Designing a nanobody against an LprI-like domain

How can a binder grip a mostly helical surface where greasy side chains lie among charged and polar ones? It must cover the nonpolar parts while leaving no buried polar group without a partner. The target here is the lysozyme inhibitor LprI-like N-terminal domain-containing protein from a Candidatus Rokubacteria bacterium, and the binder is a 113-residue nanobody. All structures and binding changes come from computation, and none has been measured.

Target sequence: MTFMWMVGFAMFPAVVSAADVCKDSKTTPDMNQCLSDQITLAEKELAKYLEESRRRVANDSRTLAEFEKAQKARVAFRDAHCGTIYQYWAQGSVRGAIAGSCFLRLTRRRTHDLLDADLTYVDTTPPILPEPKLSENDK

Starting binder: QVQLQESGGGLVQPGGSLRLSCAASGTDGPLLIAGWYRQAPGKERELVASIFFETIINYAESVEGRFTISRDNVKNTLYLQMNSLKPEDTAMYYCRDELFESWGQGTQVTVSS

Predicted structure:
């Protein structure tokens, strides 16, 4: 069945991404500080979804081991991919911010993927945790 | 904006060890892209070791196997453990946060008899 019930879309406020929140920063130092703050928030959010995902499989040591292996692989991919972007922008005072934005995007994407895979009920019941929204810059 | 404070430099004999520390303040987040640089008199500043995010660590060829970079995310502190020190390691050592493009003030390491 390809039809998806859009339950709860009307109840959620528009989610503004970290990149959108920082777009009004006036200077490079302000942008970098804003980006650092958004990364910190995104890491805390991911930690909540990781904890819930672990709890759901805590009594299945084999599944938990595979979950942790997947987590390690996702971290390695994030670091390598964003490190490539850092090297690609080797000149210029903004390469750190560009790589940091990559890190933020992949961190928020990972939280979203955890919700889709591990935390969504198979019926129409709303998710226990709200689904994080990907911004245009996170796609 | 992040502020960086290096410590742990000093005078040491060849073959000795030092541990440099770089305490970050002005942010609650970890040092995601950070490294140690050094500059000897009359030479250009060069990268010694770097941490990119959580898993990627790079070393200059001249220090690989002797130096170890690490980070304590709770203390928000970057470290450089320097073993088997040589006179060629004598330099001012600087910590850098690549995201904020911030430098510390430097700490002097002198390897001499």
């Amino acid at each position: 069945m390809t039809f998806m019930w859009m339950v709860g879309f009307a109840m959620f406020p528009a989610v503004v991404s970290a990149a959108d929140v920082c777009k009004d920063s006036k200077t490079t130092p302000d942008m970098n500080q804003c980006l650092s703050d958004q990364i910190t928030l995104a890491e805390k959010e991911l930690a909540k979804y990781l904890e819930e995902s672990r709890r759901r499989v805590a009594n299945d040591s084999r599944t938990l081991a595979e979950f942790e292996k997947a987590q390690k692989a996702r971290v390695a991919f994030r670091d390598a991919h964003c490190g490539t972007i850092y090297q690609y922008w080797a000149q210029g005072s903004v390469r750190g911010a560009i790589a940091g934005s990559c890190f933020l995007r992949l961190t928020r994407r990972r939280t979203h993927d955890l919700l889709d895979a591990d935390l969504t009920y198979v019926d129409t019941t709303p998710p226990i945790l709200p689904e994080p929204k990907l911004s245009e810059n996170d796609k | 904006q992040v502020q960086l404070q290096e410590s742990g430099g000093g005078l040491v004999q060849p073959g000795g060890s030092l541990r440099l520390s770089c305490a970050a303040s002005g942010t609650d987040g970890p040092l995601l892209i950070a490294g140690w640089y050094r500059q000897a008199p009359g030479k250009e500043r060069e990268l010694v070791a770097s941490i990119f995010f959580e898993t990627i660590i790079n070393y200059a060829e001249s220090v690989e196997g002797r130096f170890t970079i690490s980070r304590d995310n709770v203390k928000n502190t970057l470290y450089l453990q320097m073993n088997s020190l040589k006179p060629e390691d004598t330099a001012m050592y600087y910590c850098r946060d690549e995201l904020f493009e911030s430098w510390g003030q430097g700490t002097q390491v002198t390897v001499s008899s």

Numbering runs sequentially along each chain, with no antibody scheme. Each step edits the parent sequence, meaning the best binder so far.

Step 1. Q: Do T55I and E101R undermine what the parent sequence does well?
A: Yes, predicted binding is far worse. In CDR2, Thr55 hydrogen-bonds to target Asp79, while Glu101 in CDR3 only grazes target Gly92 and Ser93. Isoleucine removes a hydroxyl and arginine reverses a charge. The variant cannot be placed reliably, so either edit could be responsible.

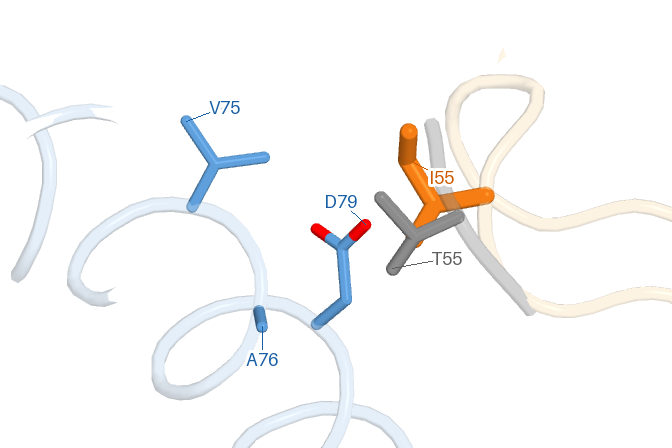
T55I is overlaid on the parent pose near target Val75, Ala76 and Asp79, with the old side chain gray, the new one orange and target residues blue. Throughout, dashed lines are the polar contacts of just the one model drawn; the discussion ignores those that don't recur across predictions.

Step 2. Q: Do L32N and F52Y make the association less stable?
A: Yes, the modelled association is much less stable. Leu32 in CDR1 lies against target Ile39 and Phe103, and Phe52 in CDR2 against target Tyr86. Both edits bring polar groups to greasy contacts, a plausible cost, but no dependable pose emerges to separate them.

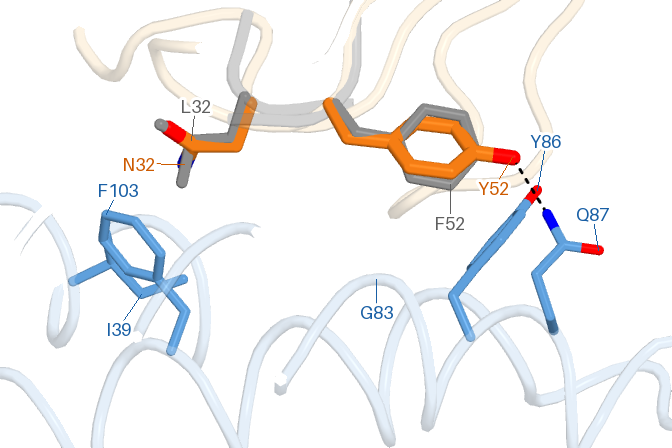
F52Y and L32N are shown with target Ile39, Tyr86 and Phe103.

Step 3. Q: Does L99S strengthen binding?
A: No, predicted binding is far weaker. Leu99 in CDR3 rests on target Gly96 and makes a backbone hydrogen bond to target Asn32. The serine variant finds no convincing position. Serine keeps the backbone groups, so the missing nonpolar bulk probably matters.

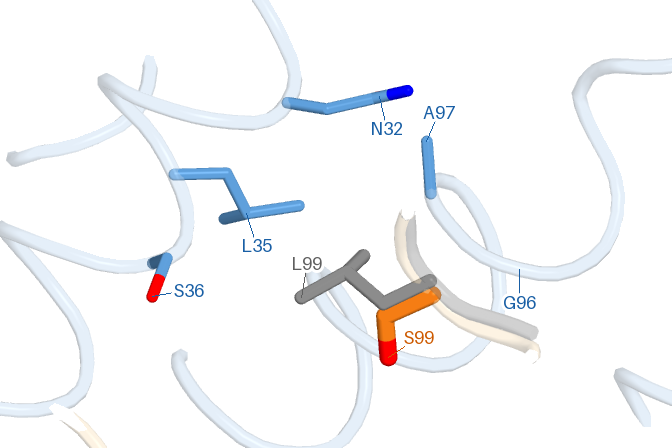
L99S is overlaid on the parent pose near target Asn32, Leu35 and Gly96.

Step 4. Q: Is the version with F52G and L99F a better binder than the parent sequence?
A: No, it is predicted to be poorer. Gly52 gives up the contact with target Tyr86 and only brushes target Asp79. Phe99 keeps leucine's contacts and also presses against target Asn32. The lost packing is the likelier cause, though the edits are not separated here.

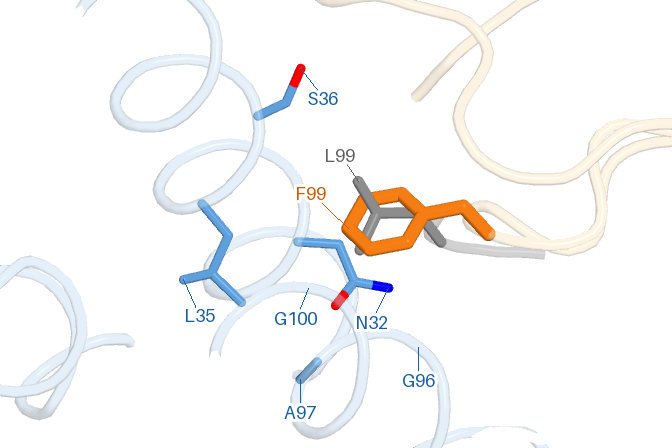
L99F is shown with target Asn32, Leu35 and Gly96.

Step 5. Q: Do L99V and E101T improve, impair or maintain binding?
A: They likely impair it. Val99 still reaches target Asn32 and Gly96, while Thr101 loses glutamate's faint touch on the target. Valine may fill the space less well, but these contacts do not clearly explain the drop.

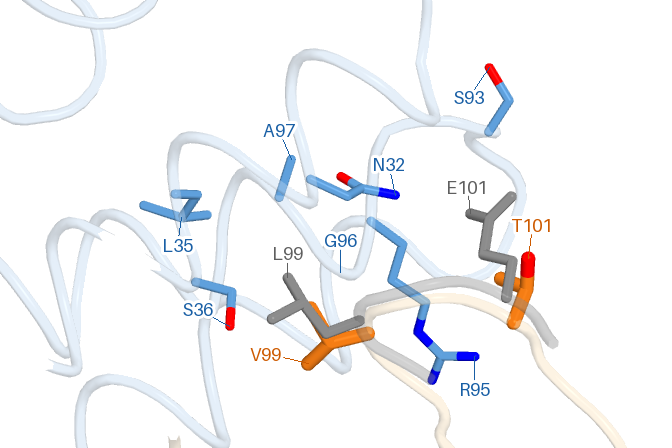
L99V and E101T are shown with target Asn32, Ser93 and Gly96.

Step 6. Q: Does the variant with T55L and I56F gain or lose affinity?
A: It loses a great deal of predicted affinity. Thr55 hydrogen-bonds to target Asp79, and its CDR2 neighbor Ile56 sits against target Asp79 and Ala80. No trustworthy pose remains. As in step 1, a hydrocarbon replaces the hydroxyl, although the bulkier Phe56 could also interfere.

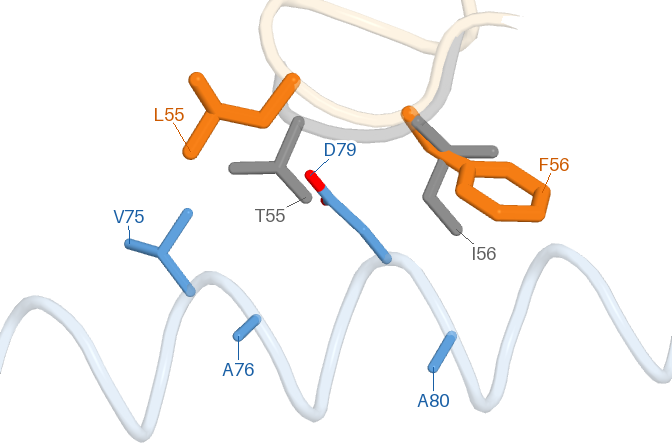
T55L and I56F are overlaid on the parent pose near target Asp79 and Ala80.

Step 7. Q: Does F52L undermine what the parent sequence does well?
A: No, it is predicted to build on it. Leucine keeps the contact with target Tyr86, and binder Thr55 now also nestles against target Asp79. The smaller nonpolar side chain may let CDR2 settle closer. F52L joins the parent sequence.

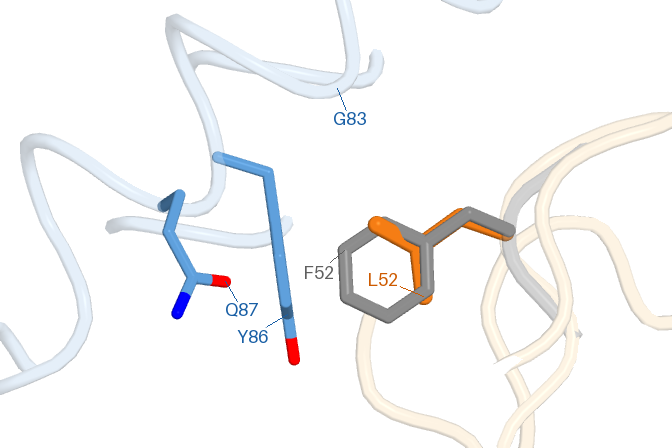
F52L is shown with target Gly83, Tyr86 and Gln87.

Step 8. Q: Does T55H make the association less stable?
A: Yes, the computed association is less stable. His55 preserves the hydrogen bonds and packing with target Asp79 and adds target Val75, while binder Ile33 reaches target Ala99. These contacts do not account for the loss. Threonine may simply fit better than a ring.

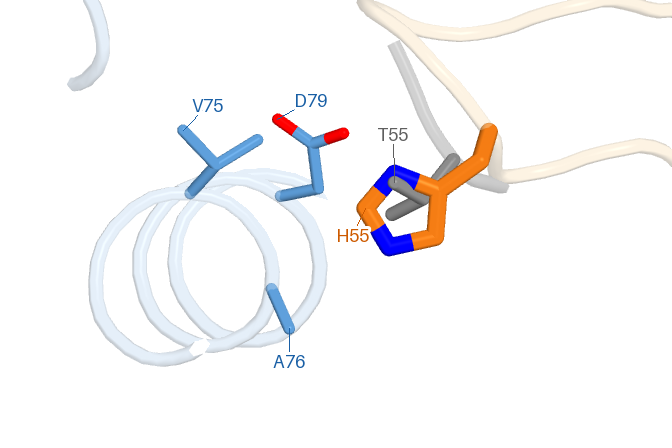
T55H is shown with target Val75, Ala76 and Asp79.

Step 9. Q: Does L99F on its own strengthen binding?
A: No, predicted binding stays about the same. In this parent, Leu99 touches target Leu35, Ser36 and Ala97. Phenylalanine leans on target Asn32 and Gly96 instead, keeping the backbone hydrogen bond, and binder Glu98 leaves target Tyr86. The exchange appears even, and leucine stays.

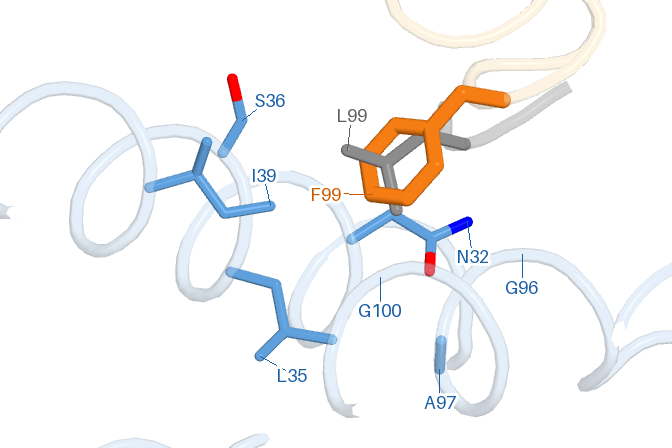
L99F is shown with target Asn32, Leu35, Ser36 and Gly96.

Step 10. Q: Is the P30D version a better binder?
A: No, the prediction puts it on par. Pro30 in CDR1 only skims target Glu43, and aspartate makes no lasting contact, perhaps avoiding the like charge. Binder Thr27 gains a hydrogen bond to target Gln33 and binder Ile33 meets target Ala99, without net benefit. The edit is dropped.

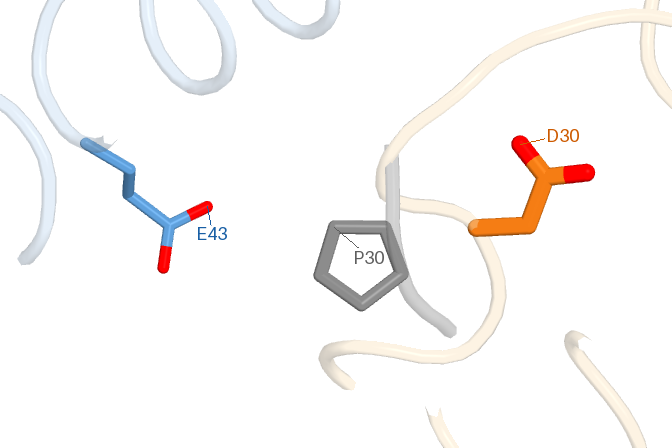
P30D is shown with target Glu43.

Step 11. Q: Do D28N and F100L improve, impair or maintain binding?
A: They likely improve it. CDR1 residue 28 loses its charge and still just grazes target Thr40. In CDR3, Leu100 keeps phenylalanine's contacts with target Asn32 and Gln33 but releases Ser36. Binder Glu101 gains a hydrogen bond to target Asn32, which may help. Neither edit can be credited alone, and both enter the parent sequence.

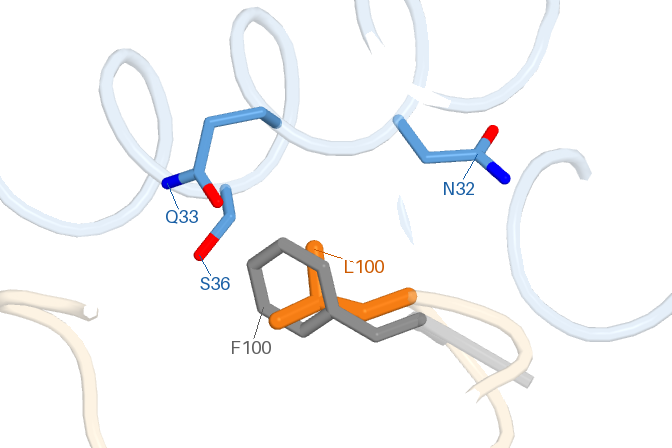
F100L is shown with target Asn32, Gln33 and Ser36.

Step 12. Q: Does the variant with L52I and L100A gain or lose affinity?
A: It loses predicted affinity. Ile52 still meets target Tyr86, but Ala100 leaves target Gln33 and scarcely reaches target Asn32. Binder Glu101 loses its hydrogen bond, while binder Glu98 gains one to target Tyr86. Shortening residue 100 seems the likelier cost, though isoleucine's shape may contribute.

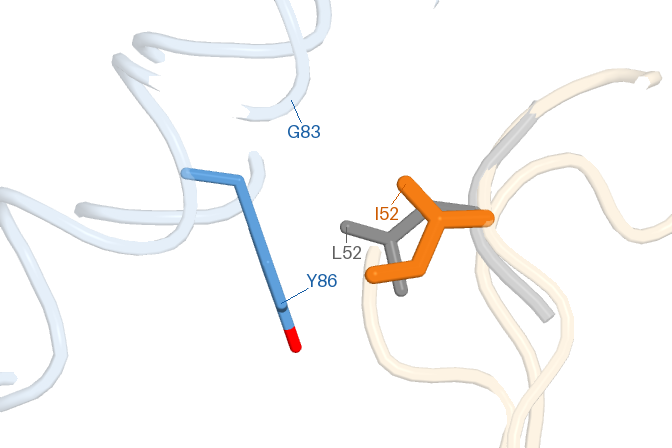
L52I is shown with target Gly83 and Tyr86.

Step 13. Q: Does L99K undermine what the parent sequence does well?
A: Yes, severely, according to the prediction. Leu99 lies against target Leu35 and Ser36, whereas the lysine variant has no reliable pose. Burying a charge there is probably costly. With serine's result, this suggests that the position needs both bulk and nonpolar character.

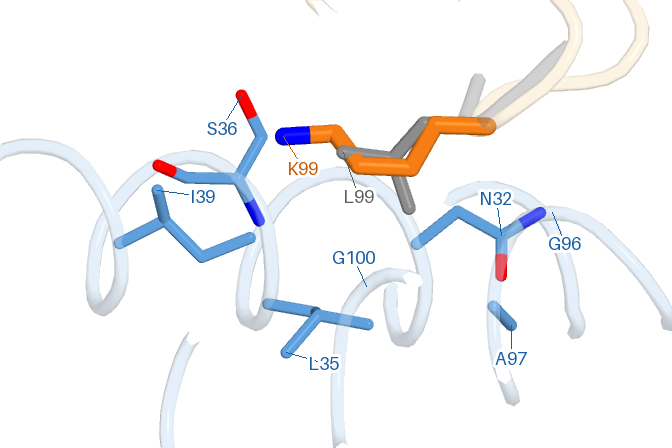
L99K is overlaid on the parent pose near target Asn32, Leu35 and Ser36.

Step 14. Q: Do P30T and I56L make the association less stable?
A: No, modelled stability is about the same. Thr30 brushes target Ser36 and Thr40, where proline brushed Thr40 and Glu43. Leu56 rests on target Asp79 as isoleucine did. Little changes at the interface, and neither edit is kept.

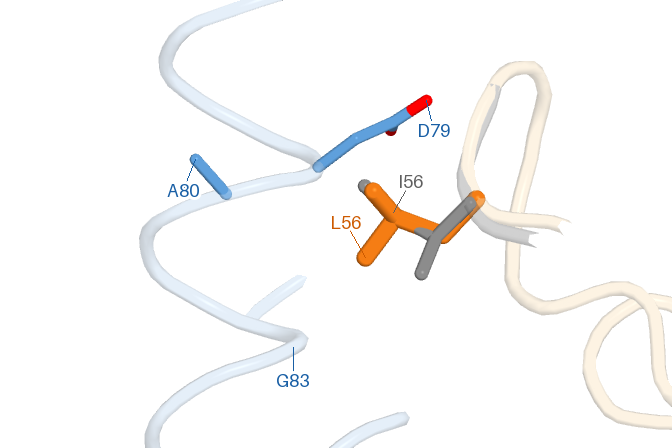
I56L is shown with target Asp79, Ala80 and Gly83.

Step 15. Q: Does L52G strengthen binding?
A: No, predicted binding is far weaker. Glycine abandons target Tyr86. Binder Glu54 also loses its contact with target Val75 and its salt bridge to target Arg78, and binder Thr55 loses its backbone hydrogen bond to target Asp79. A side chain at 52 apparently helps hold CDR2 in place.

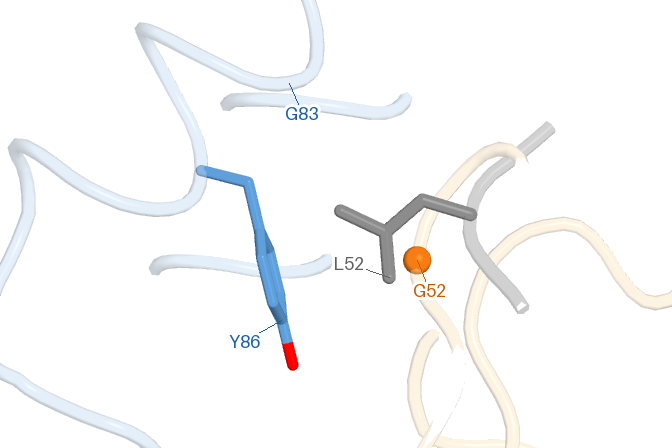
L52G is shown with target Gly83 and Tyr86.

Step 16. Q: Is the version with E98R and L100V a better binder?
A: No, it is predicted to be much poorer. Glu98 in CDR3 lies against target Tyr86 and forms a salt bridge with target Arg95. Arg98 instead pairs with target Asp79, close to the like charge of target Arg78. Val100 loses steady contact, and binder Glu101 no longer bonds to target Asn32. Charge reversal is a plausible cause, but valine may share the blame.

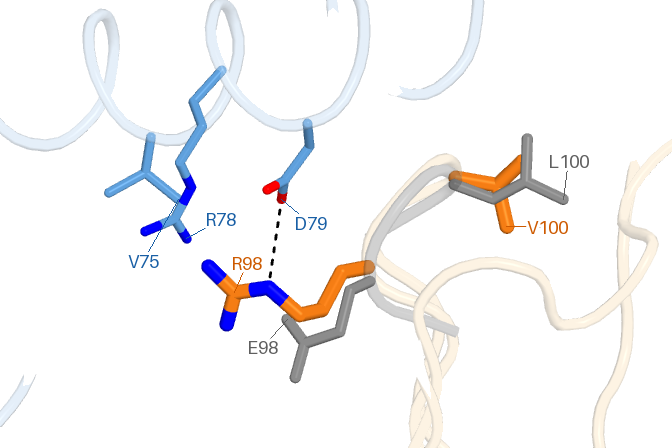
E98R and L100V are shown with target Val75, Arg78 and Asp79, the old binder overlaid on the new pose.

Step 17. Q: Does P30R improve, impair or maintain binding?
A: It likely improves it. Proline only skims target Thr40 and Glu43, but arginine forms a salt bridge with Glu43. Its length and positive charge probably supply what aspartate and threonine lack. The gain comes even though binder Glu54 loses its bridge to target Arg78 and sits near the like-charged Glu43. P30R joins the parent sequence.

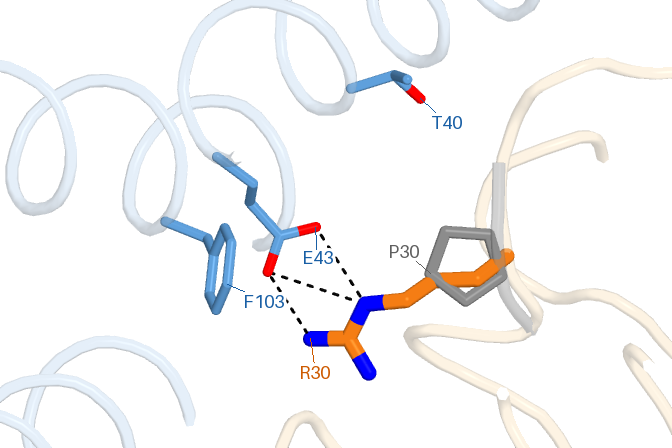
P30R is shown with target Thr40, Glu43 and Phe103.

Step 18. Q: Does L99F gain or lose affinity in this parent sequence?
A: It loses predicted affinity. Phe99 keeps the backbone hydrogen bond and the contact with target Ser36, trading target Leu35 for Asn32, Gly96 and Gly100. However, binder Ile33 leaves target Gly96 and Ala99, framework Tyr37 loses its hydrogen bond to target Arg95, and binder Arg30 nears target Arg78. The ring, tolerated in step 9, may displace neighboring contacts here.

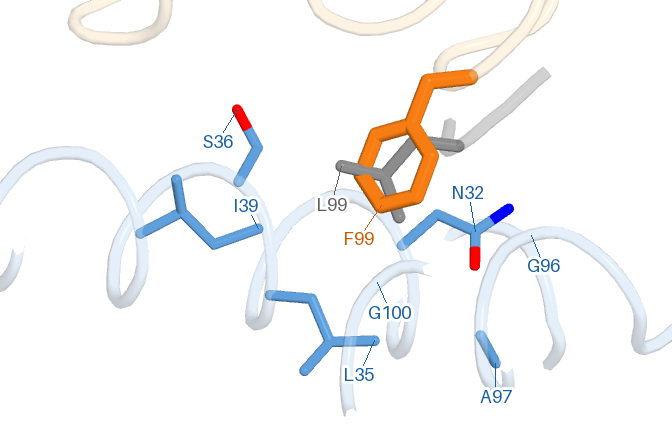
L99F is shown with target Asn32, Leu35, Gly96 and Gly100.

The best design comes from step 17 and carries D28N, P30R, F52L and F100L. It is predicted to bind far better than the starting binder, with a confidently modelled interface.

Final binder: QVQLQESGGGLVQPGGSLRLSCAASGTNGRLLIAGWYRQAPGKERELVASILFETIINYAESVEGRFTISRDNVKNTLYLQMNSLKPEDTAMYYCRDELLESWGQGTQVTVSS

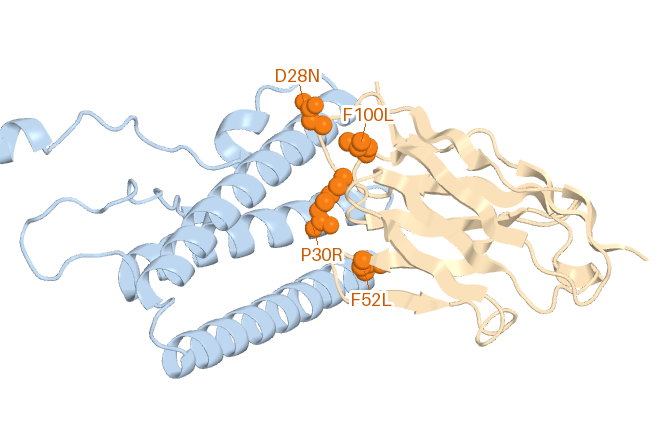
The final complex shows the target in pale blue, the binder in pale orange and the side chains that differ from the start as orange spheres.

What does this target want from a binder? The predictions favor a nonpolar center, with leucine at 52 against target Tyr86, at 99 against target Leu35 and Ser36, and at 100 against target Asn32 and Gln33, though Leu100 arrives only together with Asn28. Binder Leu32, Ile33 and Phe53 cover target Ile39, Ala99 and Phe103, but none is tested alone.

Around that center, the predictions favor matched polar partners: Arg30 for target Glu43, the small hydroxyl-bearing Thr55 for target Asp79, Glu98 and Tyr37 for target Arg95, and Glu101 for target Asn32. They argue against glycine at 52, serine or lysine at 99, and histidine at 55, while phenylalanine at 99 is neutral at best. Paired edits also caution against a hydrocarbon at 55, arginine at 98 and side chains shorter than leucine at 100.